The binder covers a largely acidic patch of helices and loops, including the C-terminal tail, on an MmcQ/YjbR family DNA-binding protein from Corynebacterium. The structures and binding effects described here may be plausible, but all are computed and none is measured.

Target sequence: MMDGSGIYAVARQRAGEMLGSQAQRPFGPDWEVFKVCGKVFLLLTAVTGQEQMIVKADPEDGQALRQQYPFIVPGYHMNKKHWVSVYPHGELQQQLIEELVTDSYRLVVEKLPRAQRPIYPEVLR

Starting nanobody, numbered sequentially along the chain: QVQLQESGGGLVQAGGSLRLSCAASEHTFNSAVMGWFRQAPGKEREFVAAIRRFHGRAYYADSVKGRFTISRDNAKRTQYLQMSSLKPEDTAVYYCAAERRPEFGLSAEDYDYWGQGTQVTVSS

This is the structural model for those sequences.
């Protein structure tokens, strides 16, 4: 079972493990934002009334996730095609949070100029 | 104690098909990635295919794309490798493998759990 504080703890831990990741509050105290080379890959907030994490997802993967999981919805305050919001839920697992944070980070890094990208070994995308 | 167990290997003629199965413990089946590697005599273990747990995206080595299909059966805690259009070059011991955390590595060293292997022999 994953509550709101559990989402934040897992998401922060995983985001902190990503090379070049930095946490900021560029939109005031209600939003915690993680960036790589100035680009956002994770947002944490409760402004909708409950804790959520917001991550970038491949549009096709994001659509499949939203269809499969009732606690994954189009991204709040973000481009709905490319971002999803994840809410606390009894079926939300730690590994899913970690996977979503990792995927978001990699999607953002892929769009960086090659010279700016953090060095990672070859991985499954 | 056995985390992953392969079955379904055997002898088959070129052009034939086999389906490999990998039964997993509940803990190991819940890994971020499950996959298959193979090792021919005198060669290093090489990546064949992998499948991610949550949205089920599959990945294939170039040498097997279009011929092999990886899948999962959650009810049976089993992954499958459907092999078609088999070639003598596919002869190897096939290993089921799992990577617990979502690092999604391609190398054998990135995988935490391994089966014992099942022999696939493709005759001319």
């Amino acid at each position: 079972m994953m509550d709101g504080s559990g989402i934040y703890a897992v998401a922060r831990q995983r985001a902190g493990e990503m090379l070049g990741s930095q946490a900021q509050r560029p939109f005031g105290p209600d939003w915690e934002v993680f960036k790589v080379c100035g680009k956002v890959f994770l947002l944490l907030t409760a402004v909708t009334g409950q804790e959520q994490m917001i991550v970038k997802a491949d549009p096709e993967d994001g659509q499949a996730l939203r269809q499969q999981y009732p606690f994954i919805v189009p991204g709040y305050h973000m481009n709905k095609k490319h971002w999803v919001s994840v809410y606390p839920h009894g079926e939300l697992q730690q590994q899913l949070i970690e996977e979503l944070v990792t995927d978001s980070y990699r999607l953002v890094v892929e769009k960086l100029p090659r010279a700016q990208r953090p060095i990672y070994p070859e991985v499954l995308r | 104690q056995v985390q992953l167990q392969e079955s379904g290997g055997g002898l088959v003629q070129a052009g034939g098909s086999l389906r490999l199965s990998c039964a997993a413990s509940e803990h190991t089946f819940n890994s971020a990635v499950m996959g298959w590697f193979r090792q021919a005599p005198g060669k290093e273990r090489e990546f064949v295919a992998a499948i991610r747990r949550f949205h089920g995206r599959a990945y294939y080595a170039d040498s097997v794309k279009g011929r092999f299909t990886i899948s999962r059966d959650n009810a049976k805690r089993t992954q499958y490798l459907q092999m078609s259009s088999l070639k003598p070059e596919d002869t190897a011991v096939y290993y089921c493998a799992a990577e617990r955390r979502p690092e999604f590595g391609l190398s054998a060293e990135d995988y935490d759990y391994w089966g014992q292997g099942t022999q696939v022999t493709v005759s001319s």

Initially, the nanobody's CDR2 loop lies against target Asp61 and the helix bearing Glu99 and Asp103, while CDR3 reaches from target Arg14 to Leu124 in the tail. This design serves as the current lead until one is predicted to surpass it.

## Round 1

Threonine in place of Arg53, with glutamate in place of both Tyr59 and Pro102, is computed to be unfavorable. No reliable binding arrangement emerges. Binder Arg53 originally hydrogen-bonds to target Gln93 and Gln95, and Tyr59 rests on the tail. Binder Pro102 sits against target Glu98 and Glu99, which would probably repel another acid.

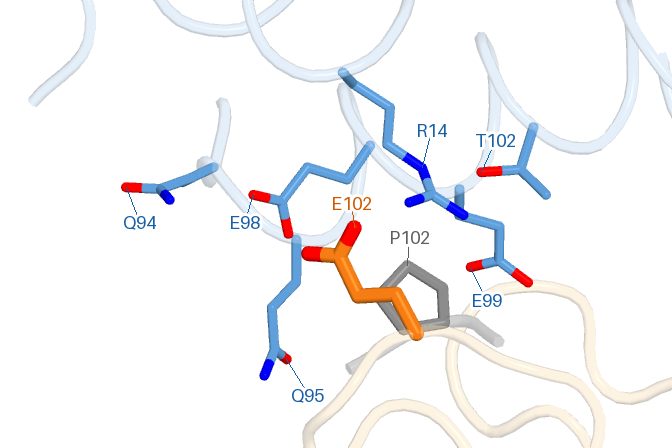
Glutamate replacing Pro102, overlaid on the earlier pose near target Glu98 and Glu99, with the old side chain gray, the new one orange and target residues blue. Only one of the repeated predictions is pictured each time, with dashes for its possible hydrogen bonds; the text counts only contacts that most of the models share.

## Round 2

Lysine in place of Arg52, proline in place of Phe104 and tyrosine in place of Gly105 give a predicted loss. The variant's placement is uncertain. Lysine may not reproduce the arginine's salt bridges to target Glu99 and Asp103. Proline lacks an amide hydrogen, which could disrupt the backbone hydrogen bond between binder 104 and target Leu124.

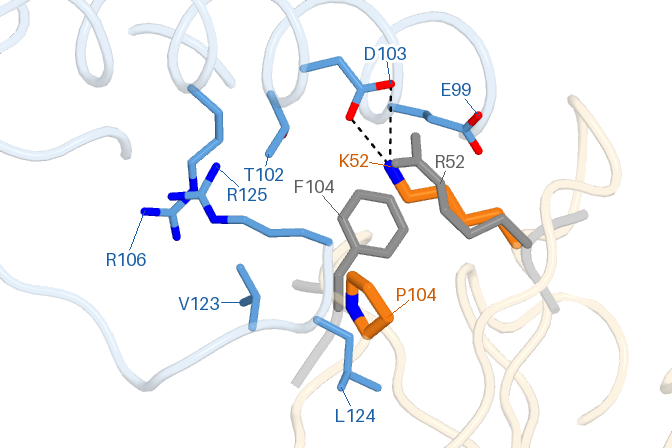
Proline replacing Phe104 and lysine replacing Arg52, with target Glu99, Asp103 and Leu124.

## Round 3

With serine in place of Ala32, leucine in place of Pro102 and serine in place of Phe104, the design comes out ahead in the prediction and becomes the current lead. In CDR1, Ser32 adds hydrogen bonds to target Gln95 and Glu99. Binder Ser104 gives up the ring's packing but retains the backbone bond to target Leu124, while Leu102 only grazes the target. The new hydroxyl at 32 may explain the gain, though its effect is not isolated.

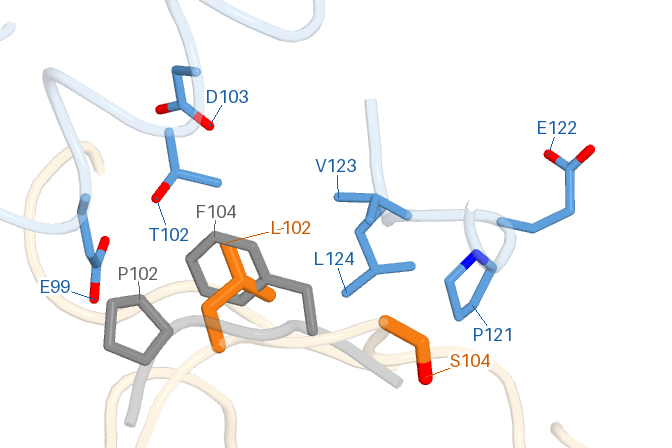
Serine replacing Phe104 and leucine replacing Pro102, with target Glu99, Thr102 and Leu124.

## Round 4

Glycine in place of Ser32, asparagine in place of Arg100 and serine in place of Gly105 bring a large predicted loss. The complex cannot be modelled with confidence. Glycine removes the hydroxyl that bonds to target Gln95 and Glu99. Binder Arg100 meets target Gln95 through its backbone, so the cost of changing its side chain is less clear.

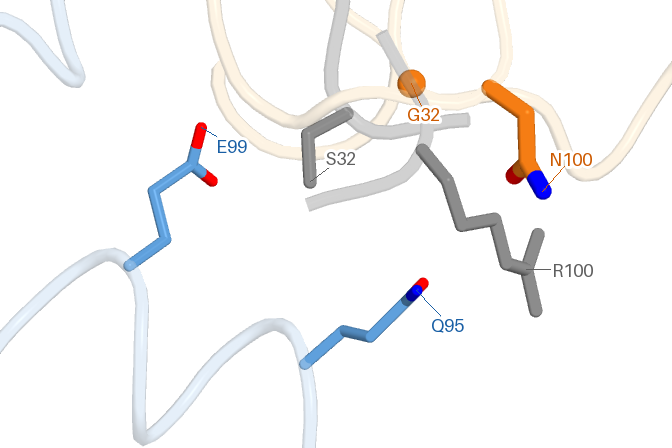
Glycine replacing Ser32 and asparagine replacing Arg100, with target Gln95 and Glu99.

## Round 5

Isoleucine in place of His55, asparagine in place of Gly56 and glycine in place of Glu103 are computed to be favorable, and all are carried forward. Binder Ile55 packs against target Asp61 and Leu65 as histidine did, and Gly103 keeps a backbone bond to target Arg106.

The binder shifts, gaining backbone hydrogen bonds from Asn56 to target Gln68 and from Phe54 to target Gln68 and Tyr69. This seating of CDR2 apparently outweighs lost contacts with target Gln93, Gln95 and Leu124.

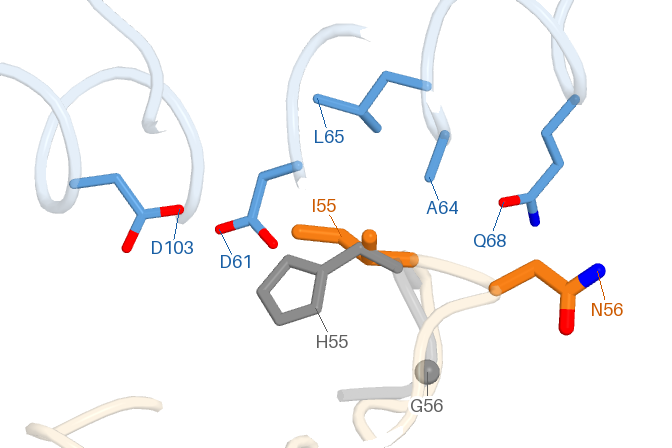
Isoleucine replacing His55 and asparagine replacing Gly56, with target Asp61, Leu65 and Gln68.

## Round 6

Tyrosine in place of Phe54, glutamate in place of Gly103 and arginine in place of Ser104 yield a predicted gain and a new current lead. Binder Tyr54 adds hydrogen bonds to target Gln93 and Gln95, although Arg53 loses its own to Gln95. Binder Arg104 packs on target Tyr120 and pairs with Glu122, while the restored Glu103 merely brushes target Met18. Either set of added contacts could contribute.

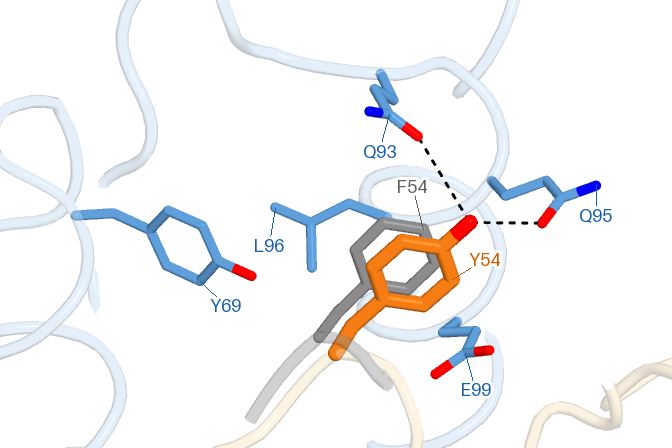
Tyrosine replacing Phe54, with target Tyr69, Gln93, Gln95 and Leu96.

## Round 7

The variant with tyrosine in place of Ser32, serine in place of Leu102 and phenylalanine in place of Arg104 is far inferior by the score. Binder Tyr32 loses the bond to target Glu99, and Phe104 cannot pair with target Glu122. Binder Ser102 gives up the packing that leucine makes in the current lead against target Glu99, Thr102 and Arg106. New salt bridges elsewhere evidently fail to compensate.

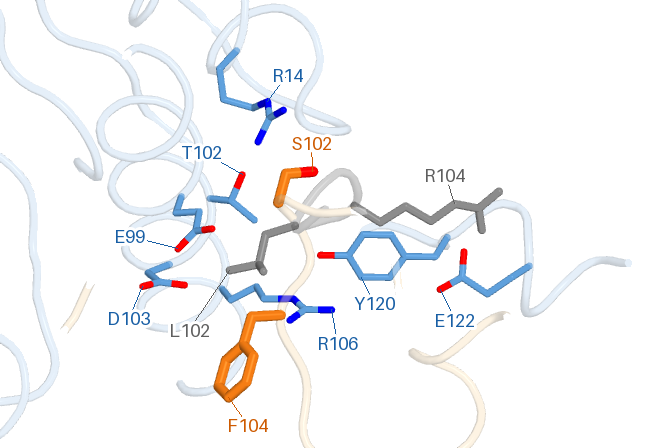
Serine replacing Leu102 and phenylalanine replacing Arg104, with target Glu99, Thr102, Arg106 and Glu122.

## Round 8

Methionine in place of Arg57, asparagine in place of Tyr59 and histidine in place of Leu102 come out well behind in the prediction. No dependable pose is found. Binder Arg57 normally forms salt bridges with target Asp58, Glu60 and Asp61, which neutral methionine cannot do. The other edits put at risk Tyr59's hydrogen bond to target Asp61 and Leu102's packing on the target helix.

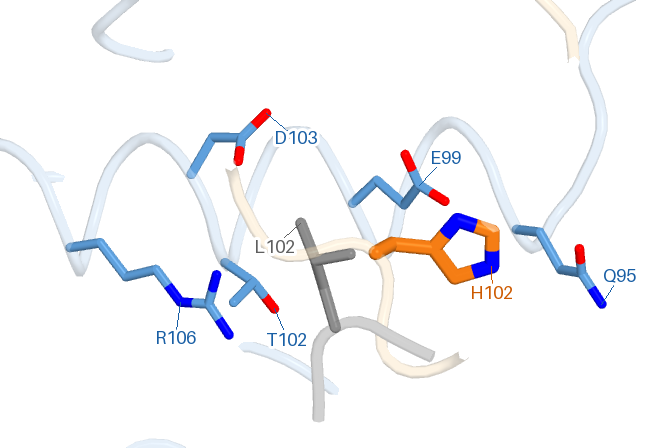
Histidine replacing Leu102, overlaid on the earlier pose near target Glu99, Thr102 and Arg106.

## Round 9

Histidine in place of Arg52, threonine in place of Asn56 and serine in place of Arg104 are computed to be strongly unfavorable. The binding geometry is again unresolved. Short and mostly neutral, histidine is probably a poor partner for target Glu99 and Asp103. Serine forfeits the salt bridge to target Glu122, and branched threonine might disturb the backbone that meets target Gln68.

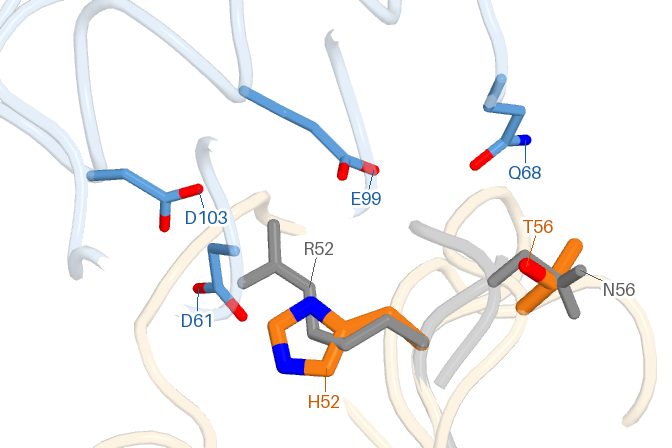
Threonine replacing Asn56 and histidine replacing Arg52, overlaid on the earlier pose near target Gln68, Glu99 and Asp103.

## Round 10

With glutamate in place of Tyr59, lysine in place of Arg104 and threonine in place of Leu106, there is a large predicted loss. The binder moves, and all three positions largely disengage. Binder Glu59 loses contact with target Asp61, perhaps through repulsion. Lysine keeps the charge but not the bridge to target Glu122, and threonine loses leucine's packing on target Pro118 and Tyr120.

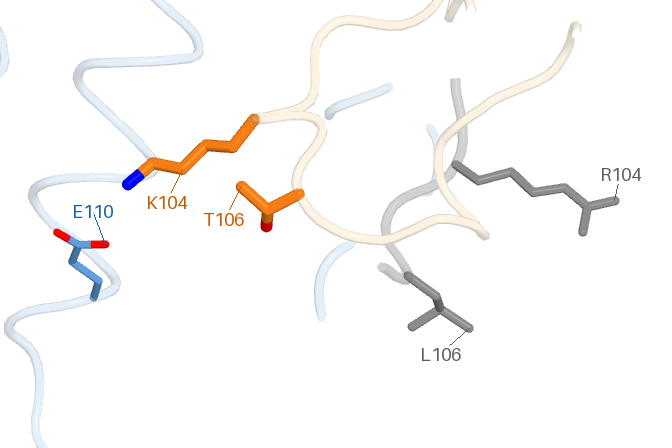
Lysine replacing Arg104 and threonine replacing Leu106, with the old binder overlaid on the new pose and target Glu110 shown.

## Round 11

Phenylalanine in place of Tyr54, serine in place of Arg104 and tyrosine in place of Asp110 make a design that is superior by the score. It becomes the current lead. Binder Phe54 sheds the hydrogen bonds to the target glutamines 93 and 95 but retains its packing and backbone bonds.

Binder Ser104 and Tyr110 both settle against target Pro121. Framework Phe47 and CDR2 Arg52 gain packing on target Leu124, and Arg52 also pairs with target Asp61. A better fit to the tail may thus repay the lost bridge to target Glu122. Serine 104 also appears in round 9, so it alone does not decide the outcome.

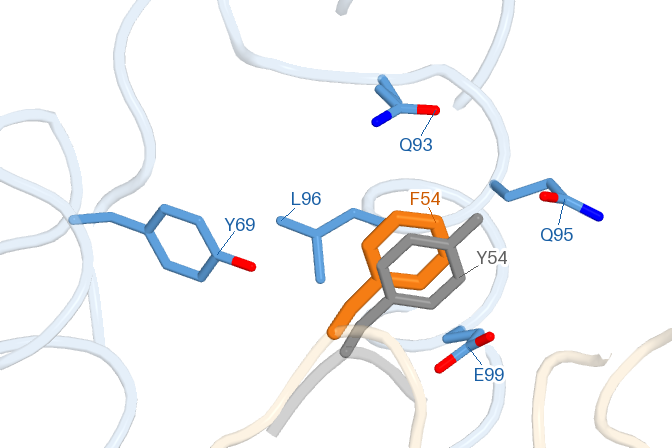
Phenylalanine replacing Tyr54, with target Tyr69, Gln93, Gln95 and Leu96.

## Round 12

Tyrosine in place of both Phe54 and Leu102, with phenylalanine in place of Leu106, comes out far behind in the prediction. Both tyrosines preserve the earlier packing, although Tyr54 loses a backbone bond to target Gln68. Binder Phe106 loses leucine's contacts with target Glu122 and Leu124, and binder Phe47 and Arg52 also leave Leu124. Release of the tail is a likely cause.

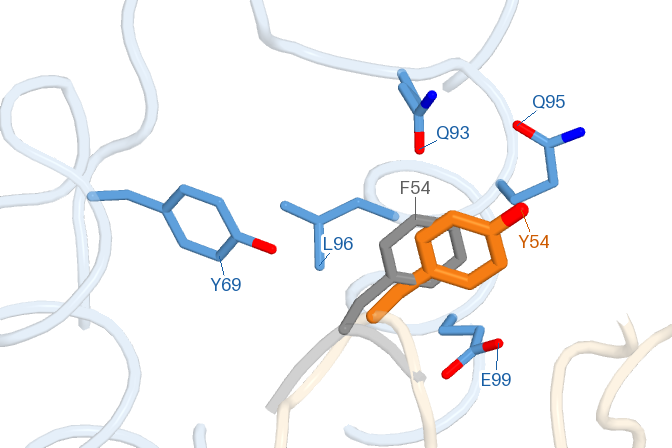
Tyrosine replacing Phe54, with target Tyr69, Gln95, Leu96 and Glu99.

## Round 13

Tyrosine in place of Arg53, valine in place of Glu103 and arginine in place of Gly105 are computed to be very unfavorable. Binder Tyr53 loses the hydrogen bond to target Gln95. Valine removes the salt bridges that Glu103 makes in the current lead to target Arg14 and Arg106. Binder Arg105 pairs with target Asp103 but lies near the like-charged target Arg106, and the shifted binder loses packing on target Leu124.

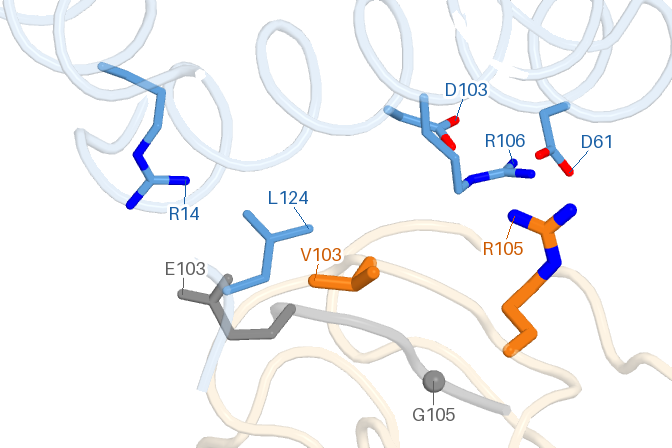
Valine replacing Glu103 and arginine replacing Gly105, with target Arg14, Asp103, Arg106 and Leu124.

## Round 14

A large predicted loss follows from asparagine in place of Phe54, arginine in place of Glu103 and serine in place of Gly105. The variant has no well-defined placement. Asparagine is probably too small to match the ring's packing on target Gln93, Gln95, Leu96 and Glu99. The charge reversal at binder 103 would set an arginine against target Arg14 and Arg106.

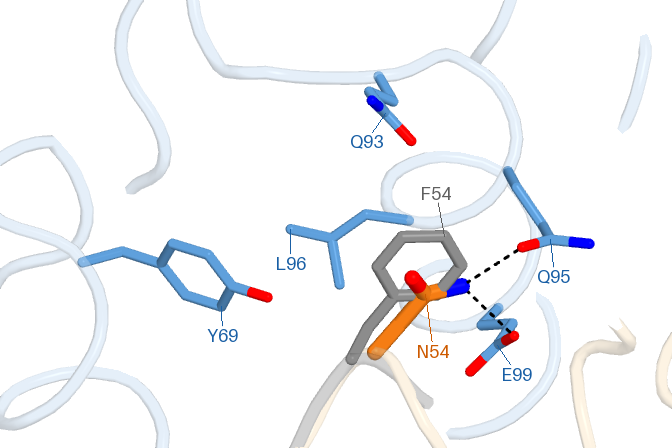
Asparagine replacing Phe54, with target Gln93, Gln95, Leu96 and Glu99.

## Round 15

Tyrosine in place of Phe54, glutamate in place of Leu106 and glycine in place of Tyr110 are inferior by the score. Binder Tyr54 keeps the ring's contacts and adds a hydrogen bond to target Gln95, so the cost more likely lies in CDR3. There, Glu106 still touches target Leu124 but brings its negative charge near target Glu122, and Gly110 loses the packing on target Pro121.

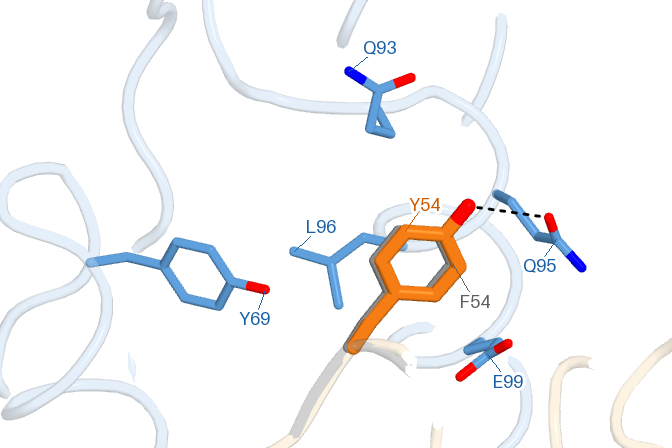
Tyrosine replacing Phe54, with target Gln93, Gln95, Leu96 and Glu99.

## What the predictions favor

The best design is that of round 11, far ahead of the start in the prediction and with a confidently modelled interface. It differs from the start by Ser32, Ile55, Asn56, Leu102, Ser104 and Tyr110.

Final sequence: QVQLQESGGGLVQAGGSLRLSCAASEHTFNSSVMGWFRQAPGKEREFVAAIRRFINRAYYADSVKGRFTISRDNAKRTQYLQMSSLKPEDTAVYYCAAERRLESGLSAEYYDYWGQGTQVTVSS

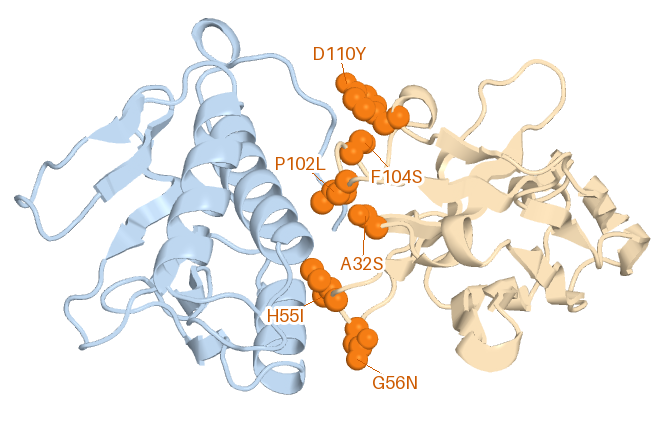
The final complex, with the target pale blue, the binder pale orange and side chains that differ from the start as orange spheres.

Because edits come in groups, preferences at single positions remain inferences. The predictions favor charges matched to each patch: binder Arg52 against target Asp61, Glu99 and Asp103; binder Arg57 against target Asp58, Glu60 and Asp61; and binder Glu103 against target Arg14 and Arg106.

Along the helices, they favor a small hydrogen-bond donor at binder 32, arginine at 53, an aromatic ring at 54 and leucine at 102. Binder Ile55 and Asn56 accompany a CDR2 backbone that bonds to target Gln68 and Tyr69. The target's tail appears to want nonpolar packing, with binder Phe47, Tyr59 and Leu106 on target Leu124, and binder Tyr110 beside a small Ser104 on target Pro121.

The predictions argue against acids at binder 59, 102 or 106, a positive charge at 103, and losing the arginines at 52 or 57. Every variant that replaces binder Gly105 or Leu106 also comes out behind in the prediction, though always in company with other edits.